# Mutations in a nanobody against a halobacterial output domain

The target is a halobacterial output domain-containing protein from Natrialbaceae, possibly a single domain of it: MPASNGDSDDANESSVLERRYDERTTASIAVVESIAAAEGVDPTAIEDEYGATLLDSVDPKALDTLVGDGDGGGTVAVEFVFLDYRVRVDDAGRIRIFDDDR

The starting binder is a nanobody (VHH) of 118 residues: EVQLVESGGGLVQPGRSLTLSCAASGFAVSDYIMGWYRQAPGKQRELVAAIHTSVTAYADSVKGRFTISRDNAKNSIYLQMNSLRPEDTALYYCAAGENPYRGGDLYWGQGTQVTVSS

The predicted pose of the binder on its target:
């Protein structure tokens, strides 16, 4: 019954959500969608109800340019805080959302 | 007319620190994505750290030990390297361009050697 977990992600003990980005859905857009999903709201609610934009926390164009289309090796990442979530975006198309500091 | 000149490399013991500097001329560092790359013998050149506006990115292997910074007034970028390991031994290059993952339009410096050895 206790599953051997060698193939799953090592842990999500602090991560609340993981999402992907690519050339069709840029990292900046995918971050906003990921935070909206973590909050249980539509992405438009981030600005409309929370009064927040990604630009308040990170330059979206600079983020997208630094991580690219998600076709990298997964060894380089940008990290920042948005709406009290710690967000980590790597160059292999992965977005991880953490809420460790509540 | 565009130049990137690295300095600050050397031979250090494991656990020590170095600061690399890259002075740019012919363009403003604030207008480009600036980065540090490294190449160890027999390996491909790899991105170590990059900075664009206020956004920084790091390779996992250096996160928490290395810090990239930019001084627009001196038209320079820096790499503070703490807790150096033998695995950090490489030729370190400063680079400027529009995309750190594409080689076509990057400008490169000549490189500065960092050797970490006991």
């Amino acid at each position: 019954m206790p599953a051997s977990n060698g193939d799953s992600d090592d842990a999500n003990e602090s991560s609340v959500l993981e999402r992907r980005y690519d050339e069709r859905t840029t990292a900046s857009i995918a971050v906003v969608e990921s935070i909206a999903a973590a909050e249980g709201v539509d992405p438009t609610a981030i600005e409309d109800e929370y009064g927040a934009t990604l630009l308040d926390s990170v330059d979206p164009k600079a983020l997208d340019t630094l991580v690219g289309d998600g076709d990298g090796g997964g060894t380089v990442a940008v990290e920042f805080v948005f709406l009290d979530y710690r967000v980590r975006v790597d160059d292999a198309g992965r977005i991880r959302i953490f809420d460790d500091d509540r | 007319e565009v130049q990137l000149v690295e300095s600050g490399g050397g031979l250090v013991q494991p656990g020590r620190s170095l600061t690399l500097s890259c002075a740019a001329s012919g363009f403003a560092v604030s207008d480009y994505i600036m980065g540090w790359y490294r190449q160890a013998p027999g390996k491909q050149r790899e991105l170590v750290a990059a900075i664009h506006t206020s956004v920084t990115a790091y390779a996992d292997s250096v996160k928490g030990r290395f810090t990239i910074s930019r001084d627009n007034a001196k038209n320079s970028i820096y790499l503070q390297m703490n807790s150096l390991r033998p695995e950090d031994t490489a030729l370190y290059y400063c680079a400027a361009g529009e995309n750190p993952y594409r080689g076509g339009d990057l400008y490169w410096g000549q490189g500065t050697q960092v050797t970490v050895s006991s």

The site on the target comprises a helix bearing A62, T65 and L66, a strand running from V76 to E79, and nearby residues. In the starting design, the binder's I33 (CDR1), H52 and V55 (CDR2) and Y101 (CDR3) rest against the helix. Binder Y58 and D60 form backbone hydrogen bonds with target A77 and T75, while binder L47 lies against target V76. Salt bridges join binder D60, K63 and R102 to target R88, E79 and D69, respectively.

All structures and outcomes here come from computational prediction, with no measurement of binding. Residues are numbered sequentially along each chain, without an antibody numbering scheme. Each variant is compared with its parent, the best design up to that point.

## 1. What happens when Y becomes F at position 101?

The mutation is predicted to be harmless but brings no gain, so the parent stays. In CDR3, the binder's Y101 rests against target L66, and F keeps that contact. The two side chains differ only by a hydroxyl, which suggests that the ring supplies most of what this position contributes in the starting design.

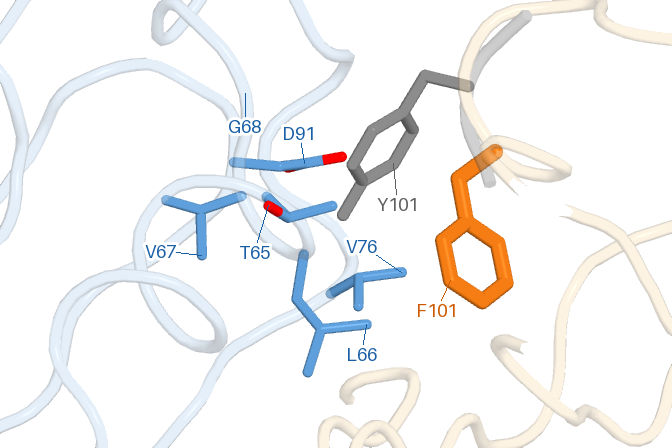
Y to F at binder position 101, with the old side chain in gray, the new one in orange and target residues, including L66, V67 and D91, in blue. Throughout, dashed lines are the polar contacts of just the one model drawn; the discussion ignores those that don't recur across predictions.

## 2. How does A to Y at position 57 fare?

This variant ranks far worse than the parent and is dropped. The binder's A57, in CDR2, only grazes target strand residues V76, A77 and V78. With Y, the complex cannot be modelled reliably. A plausible reading is that a large ring does not fit so close to the backbone pairing between binder Y58 and target A77.

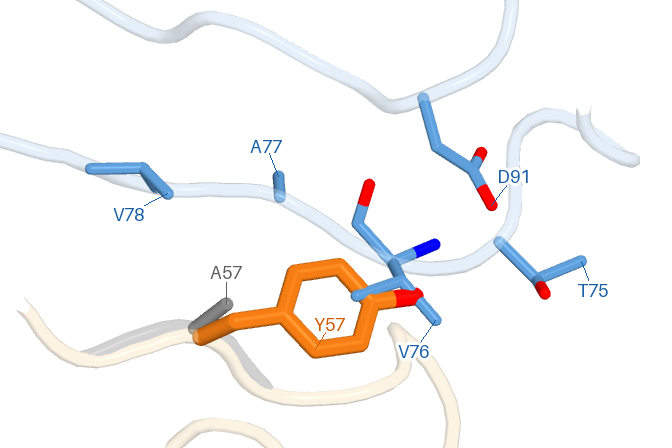
A to Y at position 57, overlaid on the parent's pose near target V76, A77 and V78.

## 3. What does V to W at position 55 do?

It is predicted to impair binding severely and is not kept. The binder's V55, also in CDR2, nestles among target V58, D59, A62, L66 and V78, where helix and strand come together. The W variant has no dependable placement on the target. Both residues are hydrophobic, so the likely difficulty is fitting an indole into a space suited to valine.

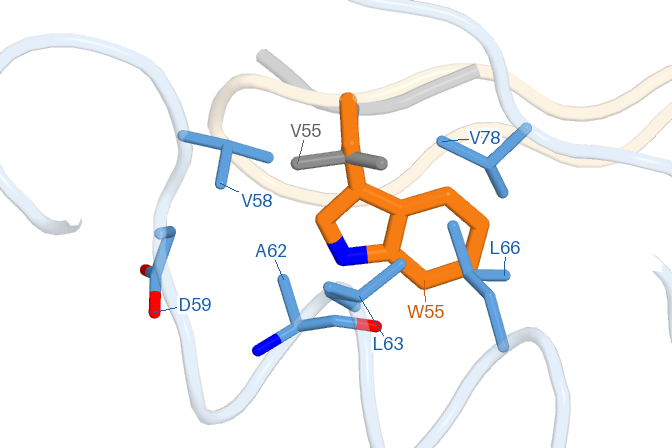
V to W at position 55, overlaid on the parent's pose among target V58, D59, A62, L66 and V78.

## 4. What is the effect of Y to K at position 101?

The mutation is expected to hurt, and Y is retained. The binder's ring contact with target L66 gives way to a glancing contact between K and target D69, and binder R102 loses its salt bridge to D69. Since F is tolerated here, an aromatic face probably suits L66 better than a flexible, charged chain does.

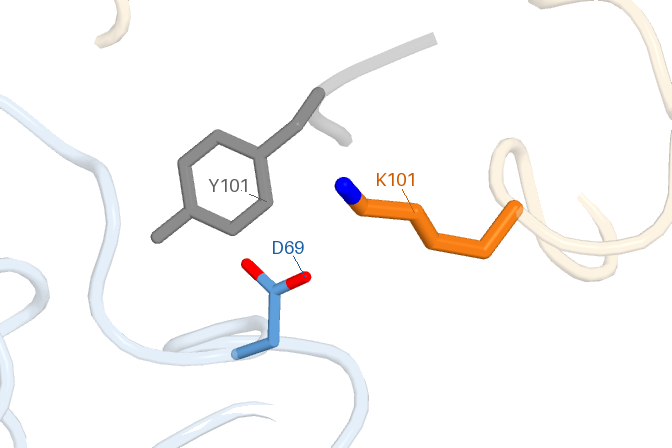
Y to K at position 101 near target D69, with the parent overlaid on the variant's pose.

## 5. How does A to D at position 57 compare with the parent?

It ranks far worse and is set aside. Where the binder's alanine lightly meets the target strand, aspartate leaves no trustworthy model of the complex. D is much smaller than Y, but it may still be too large, and enclosing its charge beside target V76 and V78 would probably be costly.

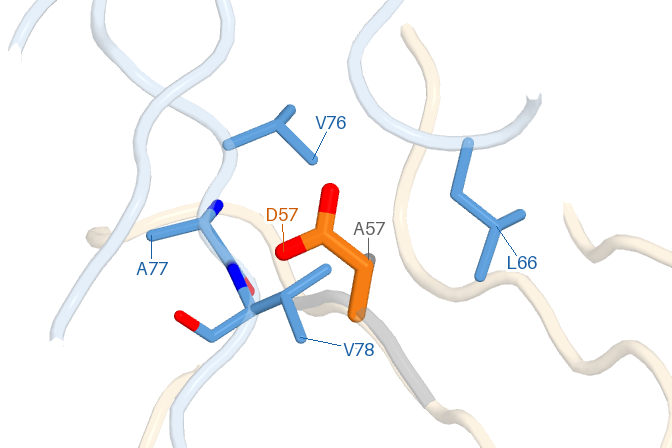
A to D at position 57, overlaid on the parent's pose beside target L66, V76, A77 and V78.

## 6. What follows from I to Q at position 33?

This mutation is predicted to be harmful, so the parent stands. The binder's I33, in CDR1, leans on target T65, whereas Q only brushes T65 and L66. The salt bridge from binder R102 to target D69 also disappears. A flexible amide seems a poorer partner for this face of the helix than a branched hydrocarbon.

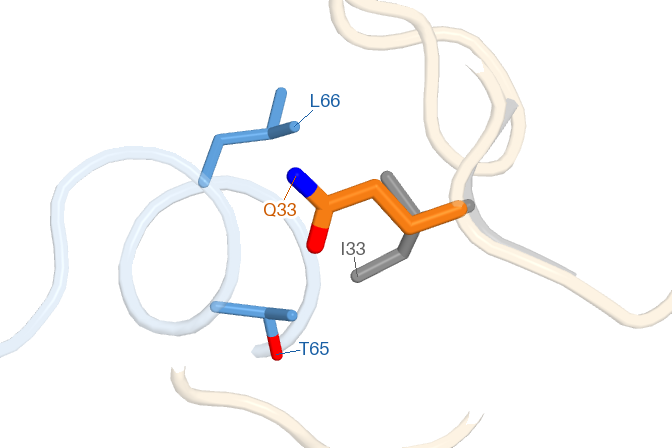
I to Q at position 33, beside target T65 and L66.

## 7. Where does A to W at position 59 rank?

It ranks far worse than the parent and goes no further. The binder's A59, at the end of CDR2, makes slight contact with target T75 and V76. W lies more fully against T75, and binder K63 gains contact with target E79. These added contacts do not explain the outcome, though the bulk might strain the backbone pairing made by the binder residues on either side.

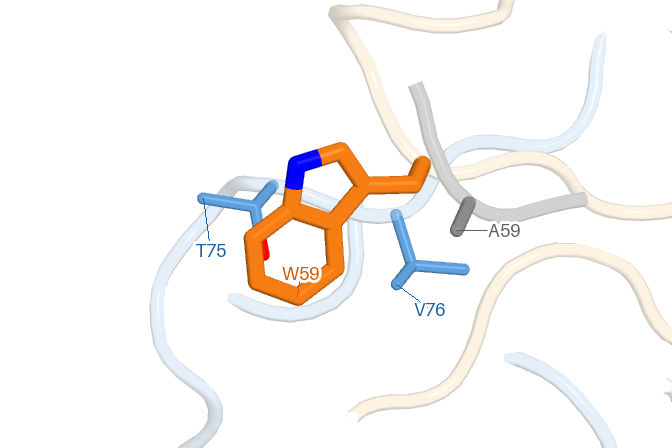
A to W at position 59, beside target T75 and V76.

## 8. What about A to Y at position 59?

Y is predicted to impair binding, less severely than W, and A stays. The new ring rests on target T75, which alanine hardly reaches, while the salt bridge between binder R102 and target D69 is lost. With both aromatic residues ranking below alanine, this position appears to prefer a small side chain.

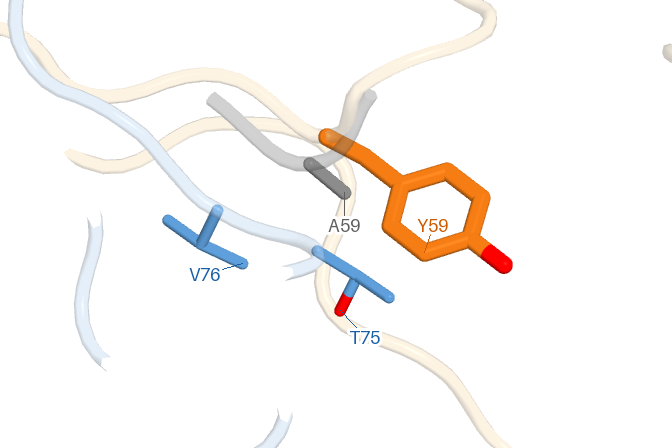
A to Y at position 59, beside target T75 and V76.

## 9. What happens when A becomes W at position 57?

The mutation is expected to hurt greatly and is discarded. Alanine's light contact with target V76, A77 and V78 is replaced by a pose too uncertain to interpret. As with Y, the result suggests that a binder residue with little contact need not have free space around it.

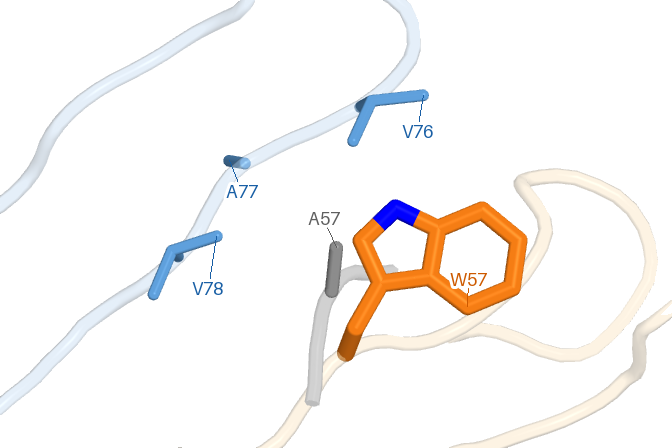
A to W at position 57, with target V76, A77 and V78.

## 10. How does V to Y at position 55 fare?

The variant ranks far worse, and V remains. The snug fit of binder V55 between the target's helix and V78 has no reliably modelled counterpart with Y. This agrees with the W variant: the hollow seems to accommodate a compact aliphatic group and exclude large rings.

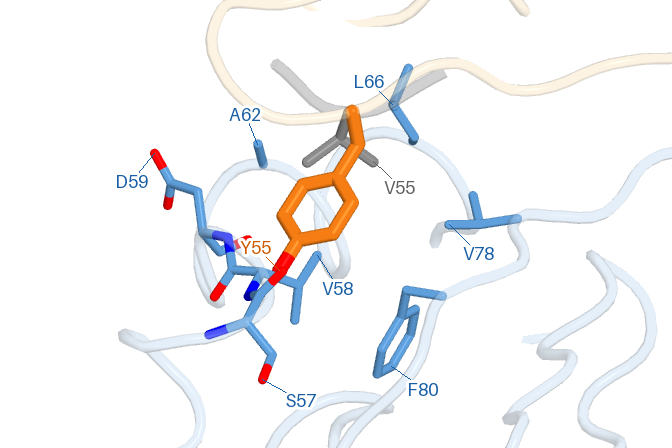
V to Y at position 55, overlaid on the parent's pose among target residues including V58, A62, L66, V78 and F80.

## 11. What does A to V at position 57 do?

It is predicted to be very harmful and is not carried forward. Valine adds just two methyl groups to the binder side chain facing target V76, A77 and V78, yet the binder can no longer be placed with confidence. Because V is uncharged and nonpolar, limited room is the simplest inference that covers Y, D, W and V together.

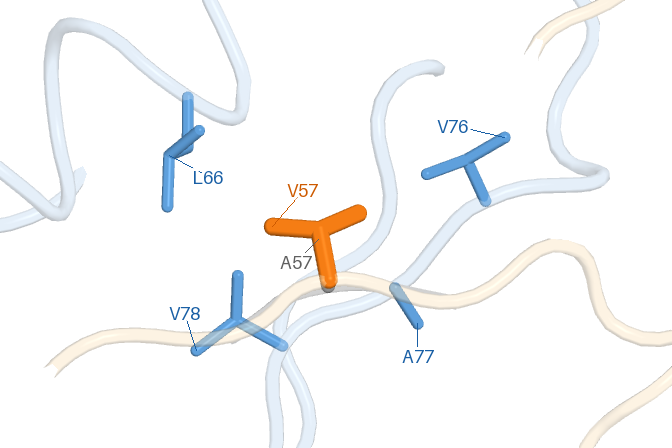
A to V at position 57, overlaid on the parent's pose beside target L66, V76, A77 and V78.

## 12. What is the effect of H to L at position 52?

The mutation is predicted to improve binding, and this variant becomes the parent. In CDR2, the binder's H52 sits against target A62, T65 and L66, and L touches the same residues. The gain may therefore lie in the character of the contact. Leucine offers a wholly nonpolar surface to the helix's methyl groups, without ring nitrogens that need hydrogen-bond partners.

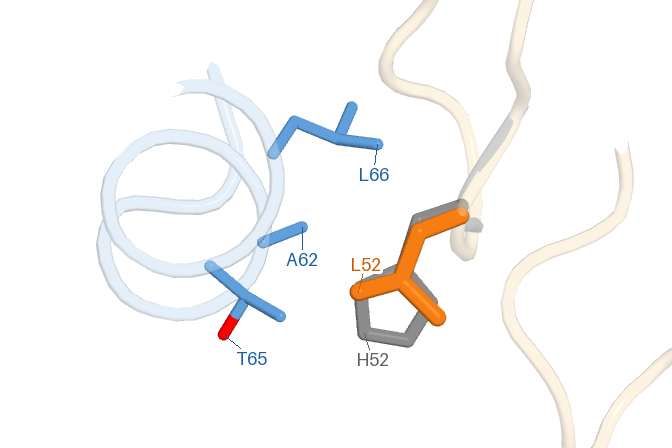
H to L at position 52, against target A62, T65 and L66.

## 13. How does A to V at position 57 fare with L52 in place?

It ranks far worse than the new parent, which keeps A57. Once more, alanine skims the target strand and valine yields no credible pose. The leucine at binder position 52 evidently does not relieve the apparent crowding at position 57.

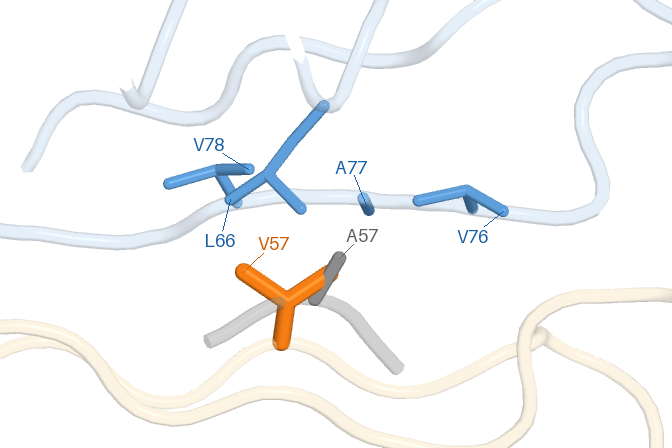
A to V at position 57 in the binder carrying L52, with target L66, V76, A77 and V78.

## 14. What follows from T to E at position 56?

Predicted binding is about unchanged, and T is retained. The binder's T56, in CDR2, has only marginal contact with target L66, A77, V78 and E79, and E keeps all of these but E79. Tolerance of a longer, charged residue between two sensitive positions suggests that this side chain points mostly toward solvent.

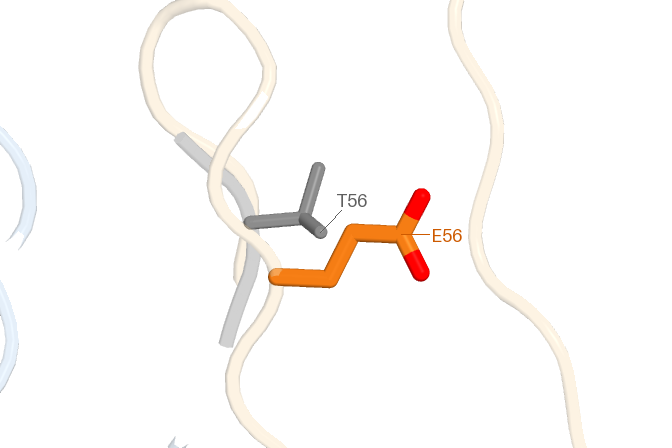
T to E at position 56, with no target residue near enough to be drawn.

## 15. Where does I to V at position 33 rank?

It ranks better, so V33 joins L52 in the parent. Binder I33 rests on target T65, while the shorter V rests on L66. Elsewhere, binder A57 now settles against target L66, and binder K63 against target E79. Removing one carbon while keeping a branched, nonpolar shape may let the binder seat more closely on the helix.

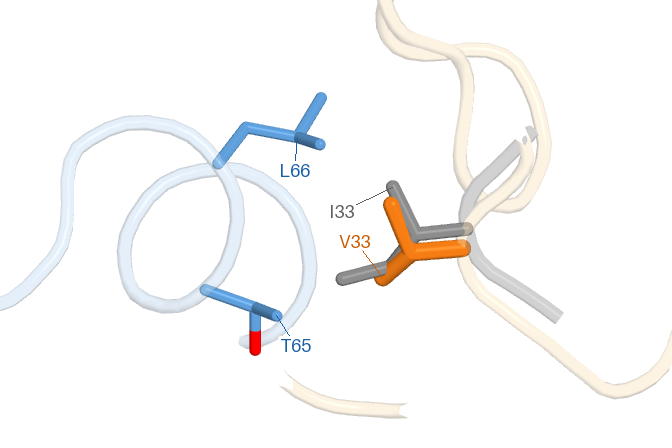
I to V at position 33, beside target T65 and L66.

## 16. What happens when T becomes N at position 53?

The mutation is expected to make little difference, and the parent is unchanged. The binder's T53, in CDR2, forms a hydrogen bond with target D59, and N does too. Binder K63 loses its close packing with target E79 at no evident cost. Either a hydroxyl or an amide seems able to serve the carboxylate of D59.

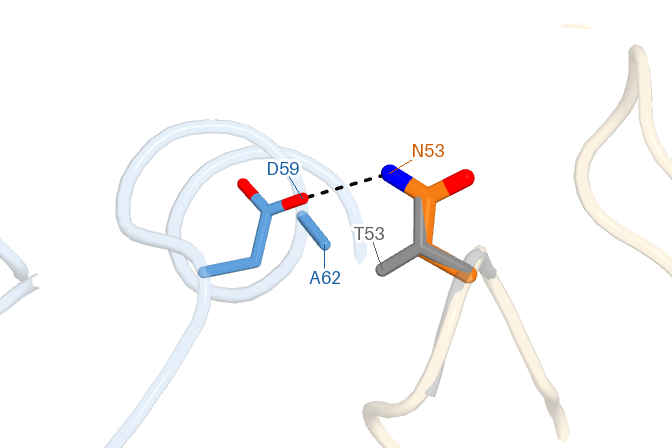
T to N at position 53, near target D59 and A62.

## 17. How does V to E at position 33 compare with the parent?

E is predicted to impair binding greatly and is rejected. Valine's firm contact with target L66 dwindles to a slight touch on T65 and L66. The binder also loses the hydrogen bond from T53 to target D59, the contact of A57 with target L66 and that of Y101 with target V67. A longer, charged side chain on this largely nonpolar patch probably unsettles the neighboring loops.

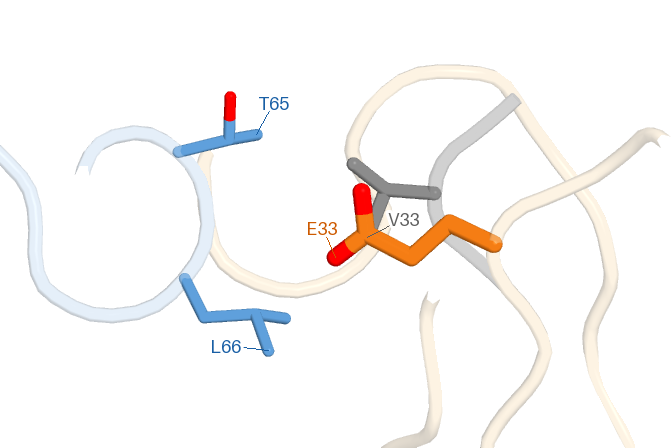
V to E at position 33, beside target T65 and L66.

## 18. What does V to H at position 33 do?

The variant ranks far worse, so V stays. Like valine, H lies against target L66, but binder A57 and Y101 no longer do, and Y101 loses its hydrogen bond to the L66 backbone. The wider, more polar ring appears to keep its own contact at the expense of its neighbors.

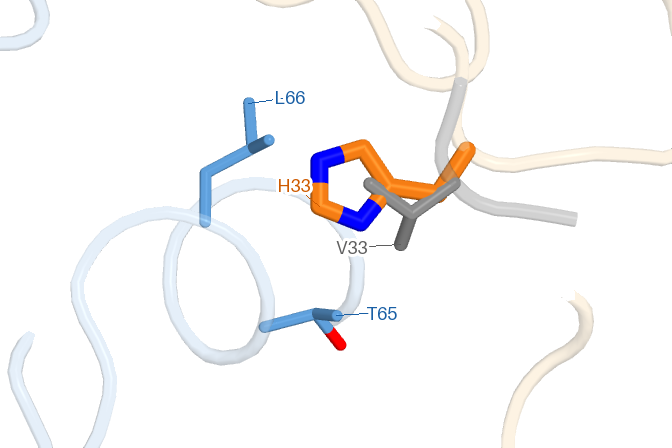
V to H at position 33, beside target T65 and L66.

## Which design ranks best overall?

The best design carries H to L at position 52 and I to V at position 33. It ranks far better than the start, and its interface is predicted with confidence.

Its sequence is: EVQLVESGGGLVQPGRSLTLSCAASGFAVSDYVMGWYRQAPGKQRELVAAILTSVTAYADSVKGRFTISRDNAKNSIYLQMNSLRPEDTALYYCAAGENPYRGGDLYWGQGTQVTVSS

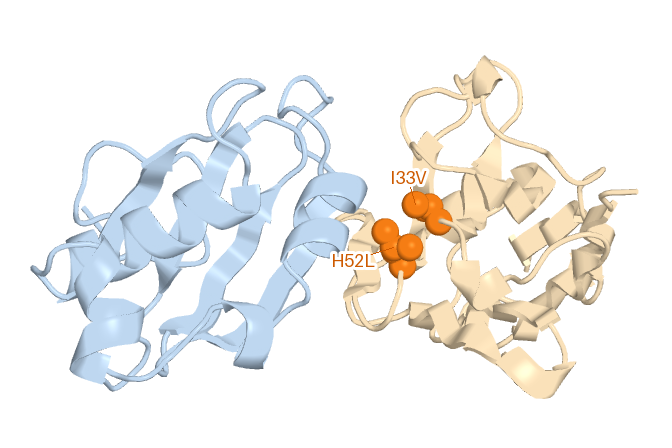
The final complex, with the target in pale blue, the binder in pale orange and the mutated side chains V33 and L52 as orange spheres.

## What does this target want from a binder?

The predictions favor compact, nonpolar side chains around target L66 and its helix. On the binder, that means V at position 33, L at 52, V at 55 and A at 57. An aromatic ring at binder position 101 completes the cluster. F serves as well as Y in the starting design, although it is untested in the final one, where Y101 also hydrogen-bonds to the backbone of target L66.

Around this core, the modelled interface keeps backbone bonds from binder Y58 and D60 to target A77 and T75, salt bridges from binder D60 and K63 to target R88 and E79, and binder L47 against target V76. No variant tests those binder positions directly. Binder position 53 accepts T or N as a hydrogen-bond partner for target D59, and position 56 tolerates T or E.

The predictions disfavor every tested enlargement of binder A57, large rings at positions 55 and 59, polar or charged residues at 33, and lysine at 101. At this site, they favor a close fit with modest side chains over added bulk.